Q: The target is the bacterial ribonuclease VapC: MILVDTSAWIDFFRGRRPLAEMVQQSLEANQVAICGPVMTEILRGFKSEKERNVVLPLLEGCRFLSQPDRLWEDAGNCGFHLRRIGKTVKTLDLLIACYAMAHSATILTSDGDFALMKKAGLDIGILP
The starting minibinder is: SFILGGKTYSLEEAKEFLEKEFKKYNLDMNKDEDIYKFAKIMVKSGEFSPAEIYNFQRELLGI

Predicted structure:
Amino acid sequence: MILVDTSAWIDFFRGRRPLAEMVQQSLEANQVAICGPVMTEILRGFKSEKERNVVLPLLEGCRFLSQPDRLWEDAGNCGFHLRRIGKTVKTLDLLIACYAMAHSATILTSDGDFALMKKAGLDIGILP
Amino acid sequence: SFILGGKTYSLEEAKEFLEKEFKKYNLDMNKDEDIYKFAKIMVKSGEFSPAEIYNFQRELLGI
């Protein structure tokens, strides 16, 4: 199961390789998941109603990951511990990482925050 | 080429195939609103993958 983050979705919409091809292949294999934070970013980022109408059915066809029971606490605690070792990451990326861990999903992304979190000890898989 | 239901089509073949599918639901492939309606139906039916639905919508809408 592949949790596609916002950066990878944007590359897919723009046709930017290599992530666009990886997202395409994951969609064809029925392996794509989406979480609430990513959904929010995509929905607020549409530039036109036409784009929104084309993209919504695509997102509805992906597996929607349920909110983990302790999402807010786990994300907050993760951010706190990272900061104590000198690392600061975006709150939204903390939330996405928590979804990935709770659902055993690999994160498909070009955002360096996830590599930083993994190096700091978070048990997350990252593609590429 | 164009993938629909896991099969590869030329652009012309894909449009002919899709036109027949639209007609089954009394939808017009040349009307934007009907393209959106068809896409919603296909998401629920599972006949086409999400990627196939995204790609045919873009082709039919000229985007």
Where do they meet?

A: On a helical patch of VapC. Binder helix 2 lies along target Asn53, Pro57 and Glu60, with its Asp32 pairing with target Lys50. Helix 3 covers target Phe12, Phe13, Leu27, Val54 and Leu58. Every structure and binding effect here is computed, not measured.

Q: If we make V43F in the binder, do we lose affinity?

A: No, predicted affinity holds. This helix 2 position keeps target Pro57 and trades Glu60 for Leu58. The ring seems to fit without adding much, so the starting design remains the current lead.

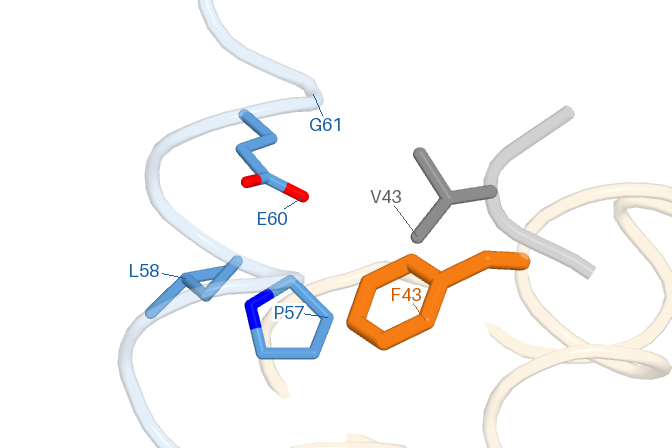
V43F near target Pro57, Leu58 and Glu60, with the old side chain gray, the new one orange and target residues blue. These views use one predicted model apiece and draw its polar contacts as dashes; the description keeps to bonds found in a majority of the models.

Q: Does the Y36E, I63E mutant gain or lose affinity?

A: It loses heavily in the prediction, with no reliable pose. Binder Tyr36 rested on target Asn53, and the terminal Ile63 on Lys50. Glutamates may replace that packing poorly, but either swap could be responsible.

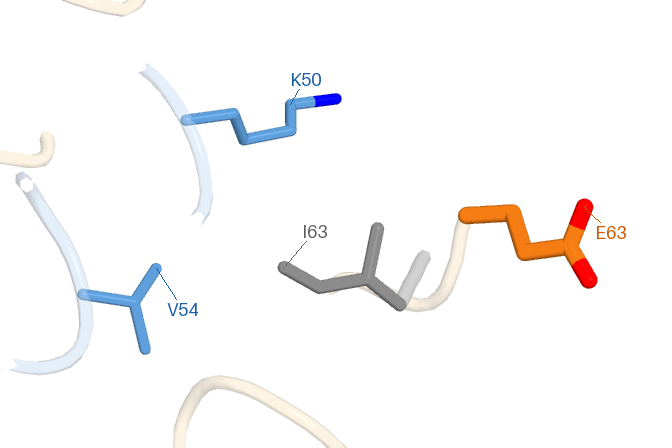
I63E overlaid on the earlier pose, near target Lys50 and Val54.

Q: How does L61D alter the interaction?

A: The modelled interaction is greatly diminished, and no convincing pose emerges. Leu61, on binder helix 3, only grazed target Lys50 and Val54, so lost contact explains little. A charge may be unwelcome here.

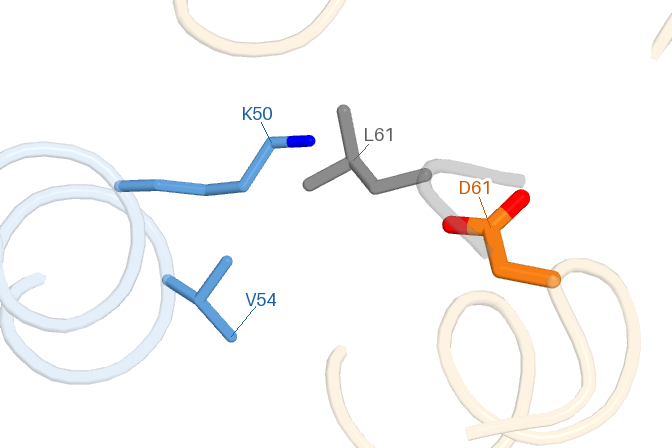
L61D overlaid on the earlier pose, near target Lys50 and Val54.

Q: If we make L61A and I63L, does affinity fall?

A: No, computed affinity is about the same, and the current lead stays. The pose shifts: binder Ala61 just brushes target Lys50, while Leu63 adds Glu51 and Val54 to its Lys50 contact. In this pairing, a small neutral residue at 61 is tolerated.

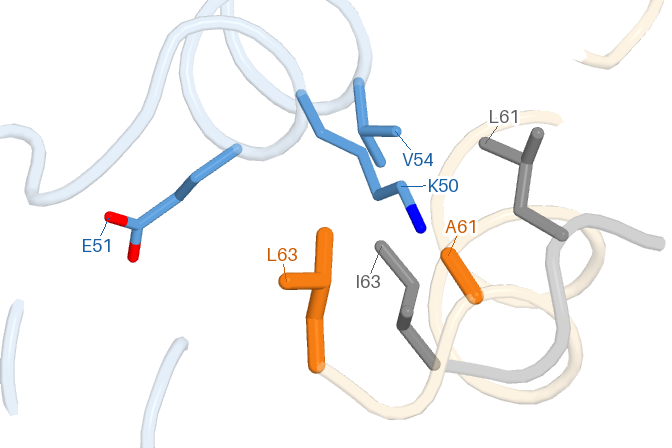
I63L and L61A beside target Lys50, Glu51 and Val54.

Q: Is A51L a gain or a loss?

A: A large predicted gain, making it the current lead. On helix 3, binder Ala51 reached only target Leu27; leucine also reaches Phe12 and Glu28. The longer hydrophobic side chain probably fills space that alanine left empty.

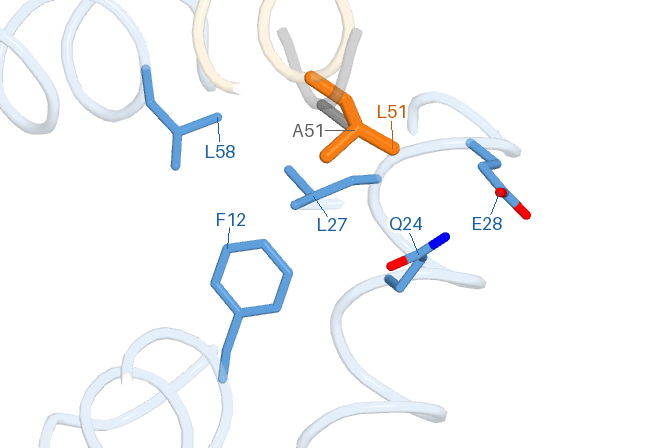
A51L among target Phe12, Leu27 and Glu28.

Q: What do D32E and K40R do to the interaction?

A: They leave it essentially unaltered in the model, and are not kept. Binder Glu32 loses the salt bridge to target Lys50, and position 40, previously without steady contact, puts a positive charge near target Arg52. Both look unfavorable, so the contacts don't explain the tie.

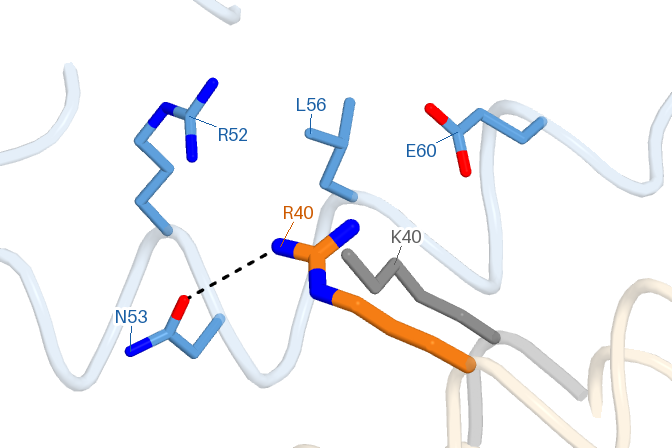
K40R near target Arg52 and Glu60.

Q: Do we lose affinity with Y36F and M42A?

A: Yes, predicted affinity falls. Binder Tyr36 lay against target Asn53 and Pro57; phenylalanine lies against Lys50 and Asn53. Position 42 makes no steady target contact either way. The missing hydroxyl may matter, but so may methionine's support of the binder's fold.

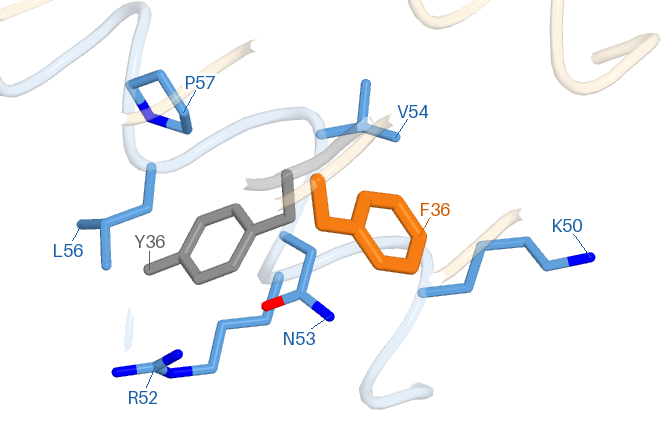
Y36F near target Lys50, Asn53 and Pro57.

Q: Does the K23S, F56M mutant gain or lose?

A: It gains predicted affinity and becomes the current lead. Neither position, on helices 1 and 3, steadily touches the target before or after. Binder Asp32 exchanges its salt bridge for packing on target Glu49 and Lys50 and a backbone hydrogen bond with Asn53. The benefit is presumably indirect, and neither swap can be singled out.

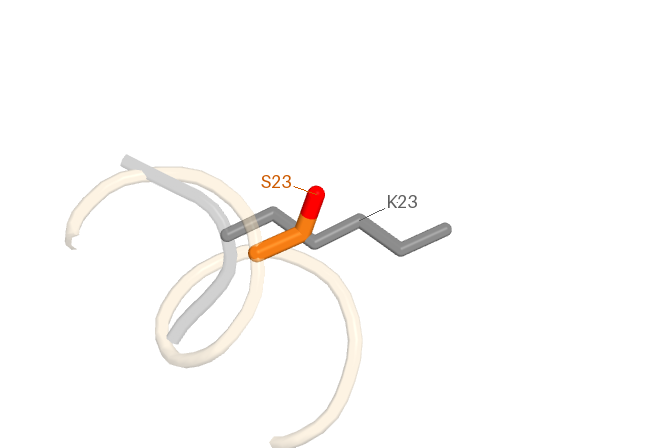
K23S, with the old binder overlaid on the new pose and no target residue close enough to draw.

Q: How do R58E and I63M change the interaction?

A: It is sharply diminished in the prediction, leaving no dependable pose. In the current lead, binder Arg58 on helix 3 hydrogen-bonds to the backbone of target Phe13, and Ile63 covers Lys50, Glu51 and Val54. Glutamate cannot donate that bond, though this pair doesn't isolate the cause.

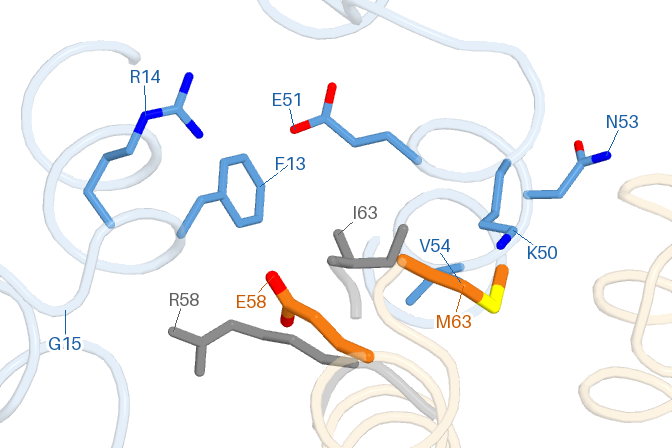
I63M and R58E overlaid on the earlier pose, near target Phe13, Lys50, Glu51 and Val54.

Q: If we make Y36N and L51A, does affinity drop?

A: Yes, steeply by computation, and the pose becomes uncertain. Binder Tyr36 spanned target Asn53, Leu56 and Pro57 and hydrogen-bonded to Glu60. Leu51 sat against Gln24, Leu27, Glu28 and Leu58. Shrinking both likely strips packing from both contacting helices.

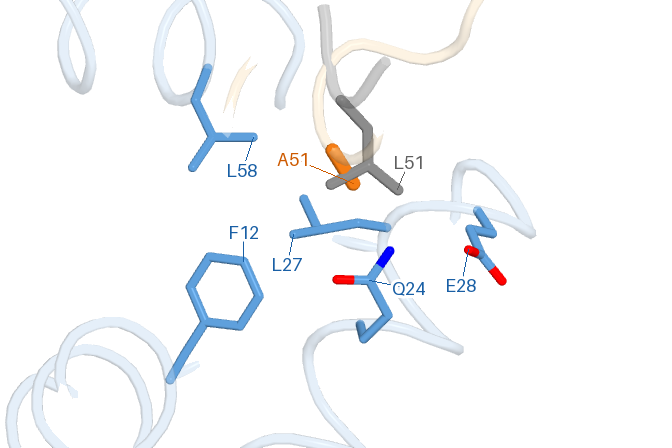
L51A near target Gln24, Leu27, Glu28 and Leu58.

Q: Does G5E gain or lose affinity?

A: It loses predicted affinity. This binder loop position has no steady target contact with either residue, so the interface offers no clear reason. Glycine may permit a turn that glutamate strains.

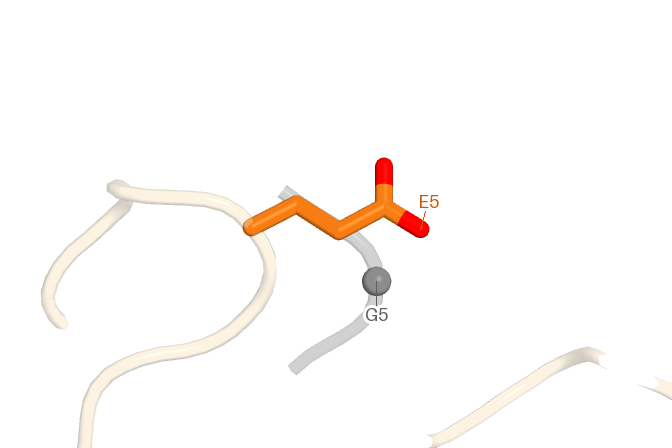
G5E, with the old binder overlaid on the new pose and no target residue within drawing range.

Q: What happens to the interaction with D32R and Y36L?

A: It is much weaker in the model. Binder Arg32 keeps target Glu49 and Asn53 but loses Lys50, perhaps through repulsion. Leu36 keeps Asn53 and Pro57 but loses Leu56 and the hydrogen bond to Glu60. Binder Lys40 also loses its salt bridge to Glu60. Either swap may contribute.

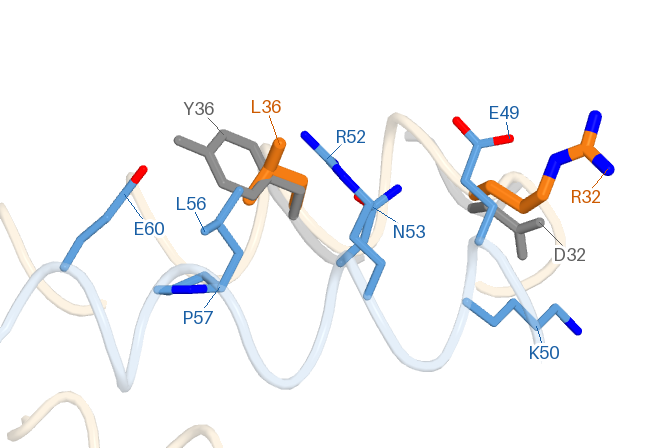
Y36L and D32R near target Glu49, Lys50, Asn53, Pro57 and Glu60.

Q: Do N26G and Q57S cost affinity?

A: No, predicted affinity rises, and this mutant becomes the current lead. Binder loop position 26 makes no steady target contact, and Ser57 on helix 3 touches target Val54 as glutamine did. Binder Pro50 regains target Gly61, and Leu61 gains a backbone hydrogen bond with Lys50. The binder may settle more snugly, but the credit cannot be divided.

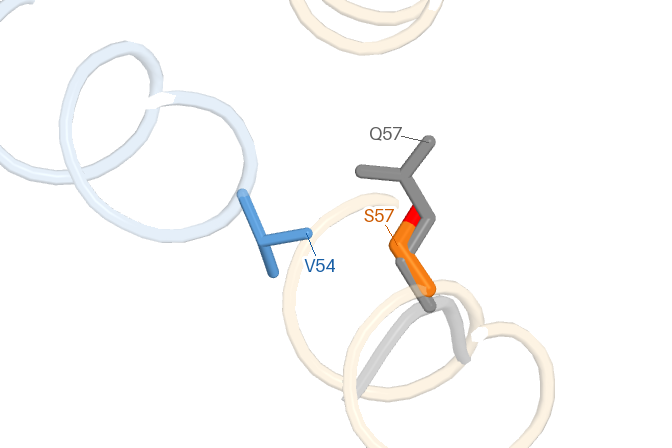
Q57S beside target Val54.

Q: Is the I35R, R58H mutant a gain or a loss?

A: A large predicted loss, without a trustworthy pose. Binder Ile35, on helix 2, nestled against target Lys50, Asn53 and Val54, where arginine would bring like charges together. His58 may be too short to reach the backbone of target Phe13. Both explanations are plausible.

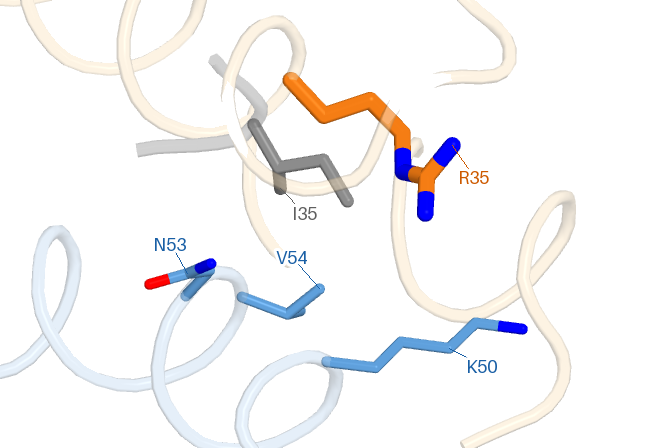
I35R near target Lys50, Asn53 and Val54.

Q: How do Y54V and L61D alter the interaction?

A: The computed interaction is greatly diminished, and the pose shifts. Binder Tyr54 covered target Phe12, Val54, Val55 and Leu58; valine touches only Phe12 and Phe13. Asp61 bonds to target Ser48 in place of Lys50. Losing the ring probably hurts, but L61D was already damaging alone.

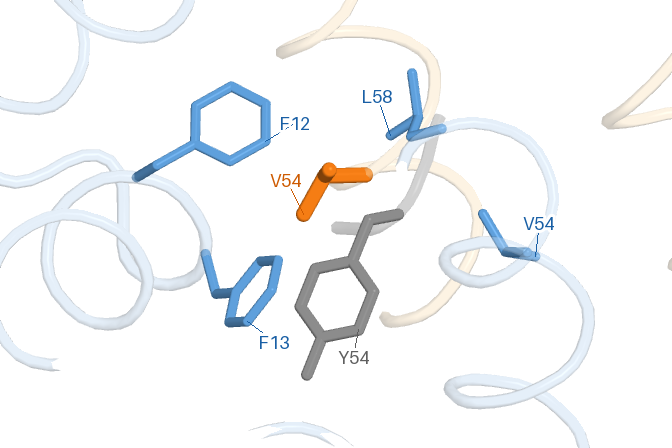
Y54V, with the old binder overlaid on the new pose, near target Phe12, Phe13, Val54 and Leu58.

Q: If we make just L61D in the current lead, do we lose affinity?

A: Yes, the predicted loss is large. Binder Asp61 hydrogen-bonds to target Ser48 and touches Lys50, but the backbone bond with Lys50 goes. The pose shifts, taking binder Ile35 off target Val54 and Pro50 off Leu58. Aspartate seems to unseat the binder, and this swap could account for the previous loss by itself.

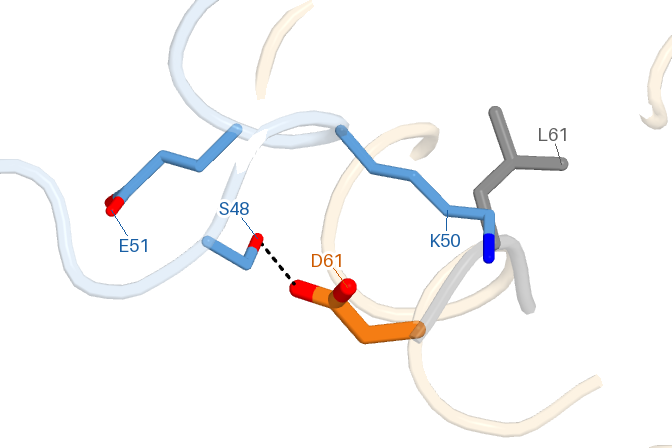
L61D, with the old binder overlaid on the new pose, near target Ser48, Lys50 and Glu51.

Q: Does R58E alone gain or lose?

A: It loses a great deal of predicted affinity, and no clear pose remains. The arginine's hydrogen bond to the backbone of target Phe13, or its positive charge, appears important. This swap is damaging without any help from I63M.

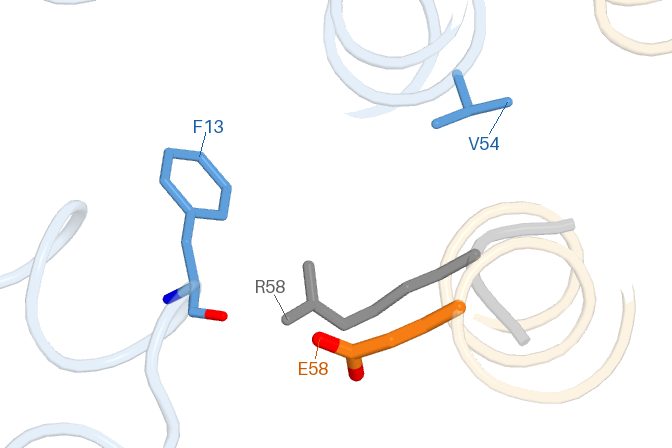
R58E near target Phe13 and Val54.

Q: What do I35V and Y54H do to the interaction?

A: They diminish it greatly in the model. Binder Val35 keeps target Val54 but loses Lys50 and Asn53. His54 keeps Phe12, Val55 and Leu58, and trades packing on Val54 for a hydrogen bond to its backbone. That bond apparently cannot offset two smaller side chains, though their shares are unknown.

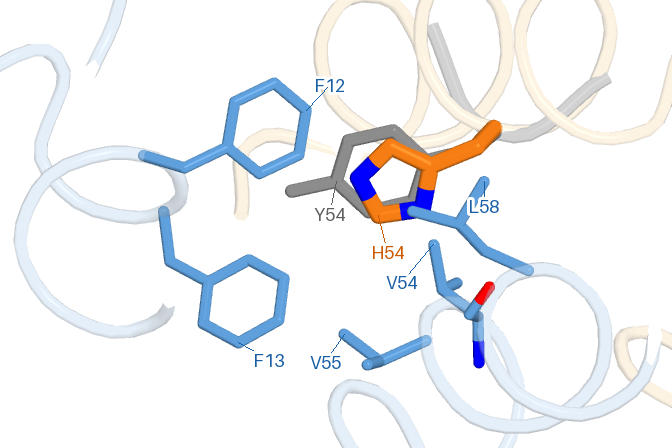
Y54H among target Phe12, Val54, Val55 and Leu58.

Q: Which design comes out best?

A: The one carrying K23S, N26G, A51L, F56M and Q57S, predicted to bind far better than the start, with a confidently modelled interface.
Its sequence is: SFILGGKTYSLEEAKEFLEKEFSKYGLDMNKDEDIYKFAKIMVKSGEFSPLEIYNMSRELLGI

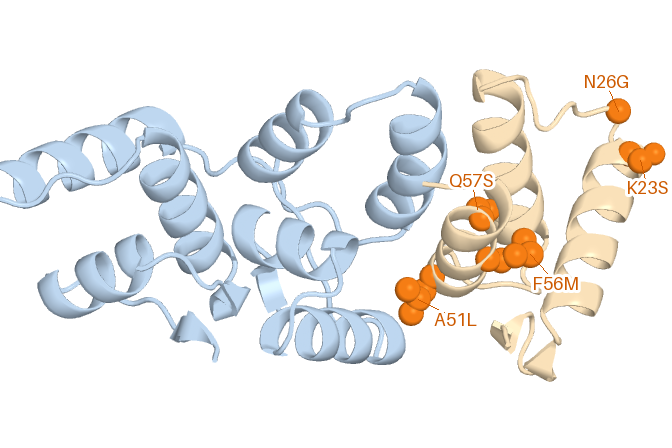
The final complex, with the target pale blue, the binder pale orange and side chains that differ from the start as orange spheres.

Q: What does this target want from a binder?

A: On binder helix 3, the predictions favor a sizeable hydrophobic residue like Leu51 against target Leu27 and Leu58, and Arg58 reaching the backbone of Phe13. Single swaps support both. They also favor Tyr54 over target Phe12 and Val54 and, on helix 2, Ile35 against Lys50 and Asn53 and Tyr36 reaching Pro57 and Glu60, though that evidence comes from paired swaps. Binder Asp32 beside target Lys50, Lys40 pairing with Glu60 and a hydrophobic residue at 63 round out the interface.

The predictions argue against glutamate at binder position 58 or 5 and aspartate at 61, and less directly against arginine at 32 or 35 and smaller side chains at 35, 36 or 54. Positions away from the interface deserve attention too, since swaps there move predicted affinity in both directions.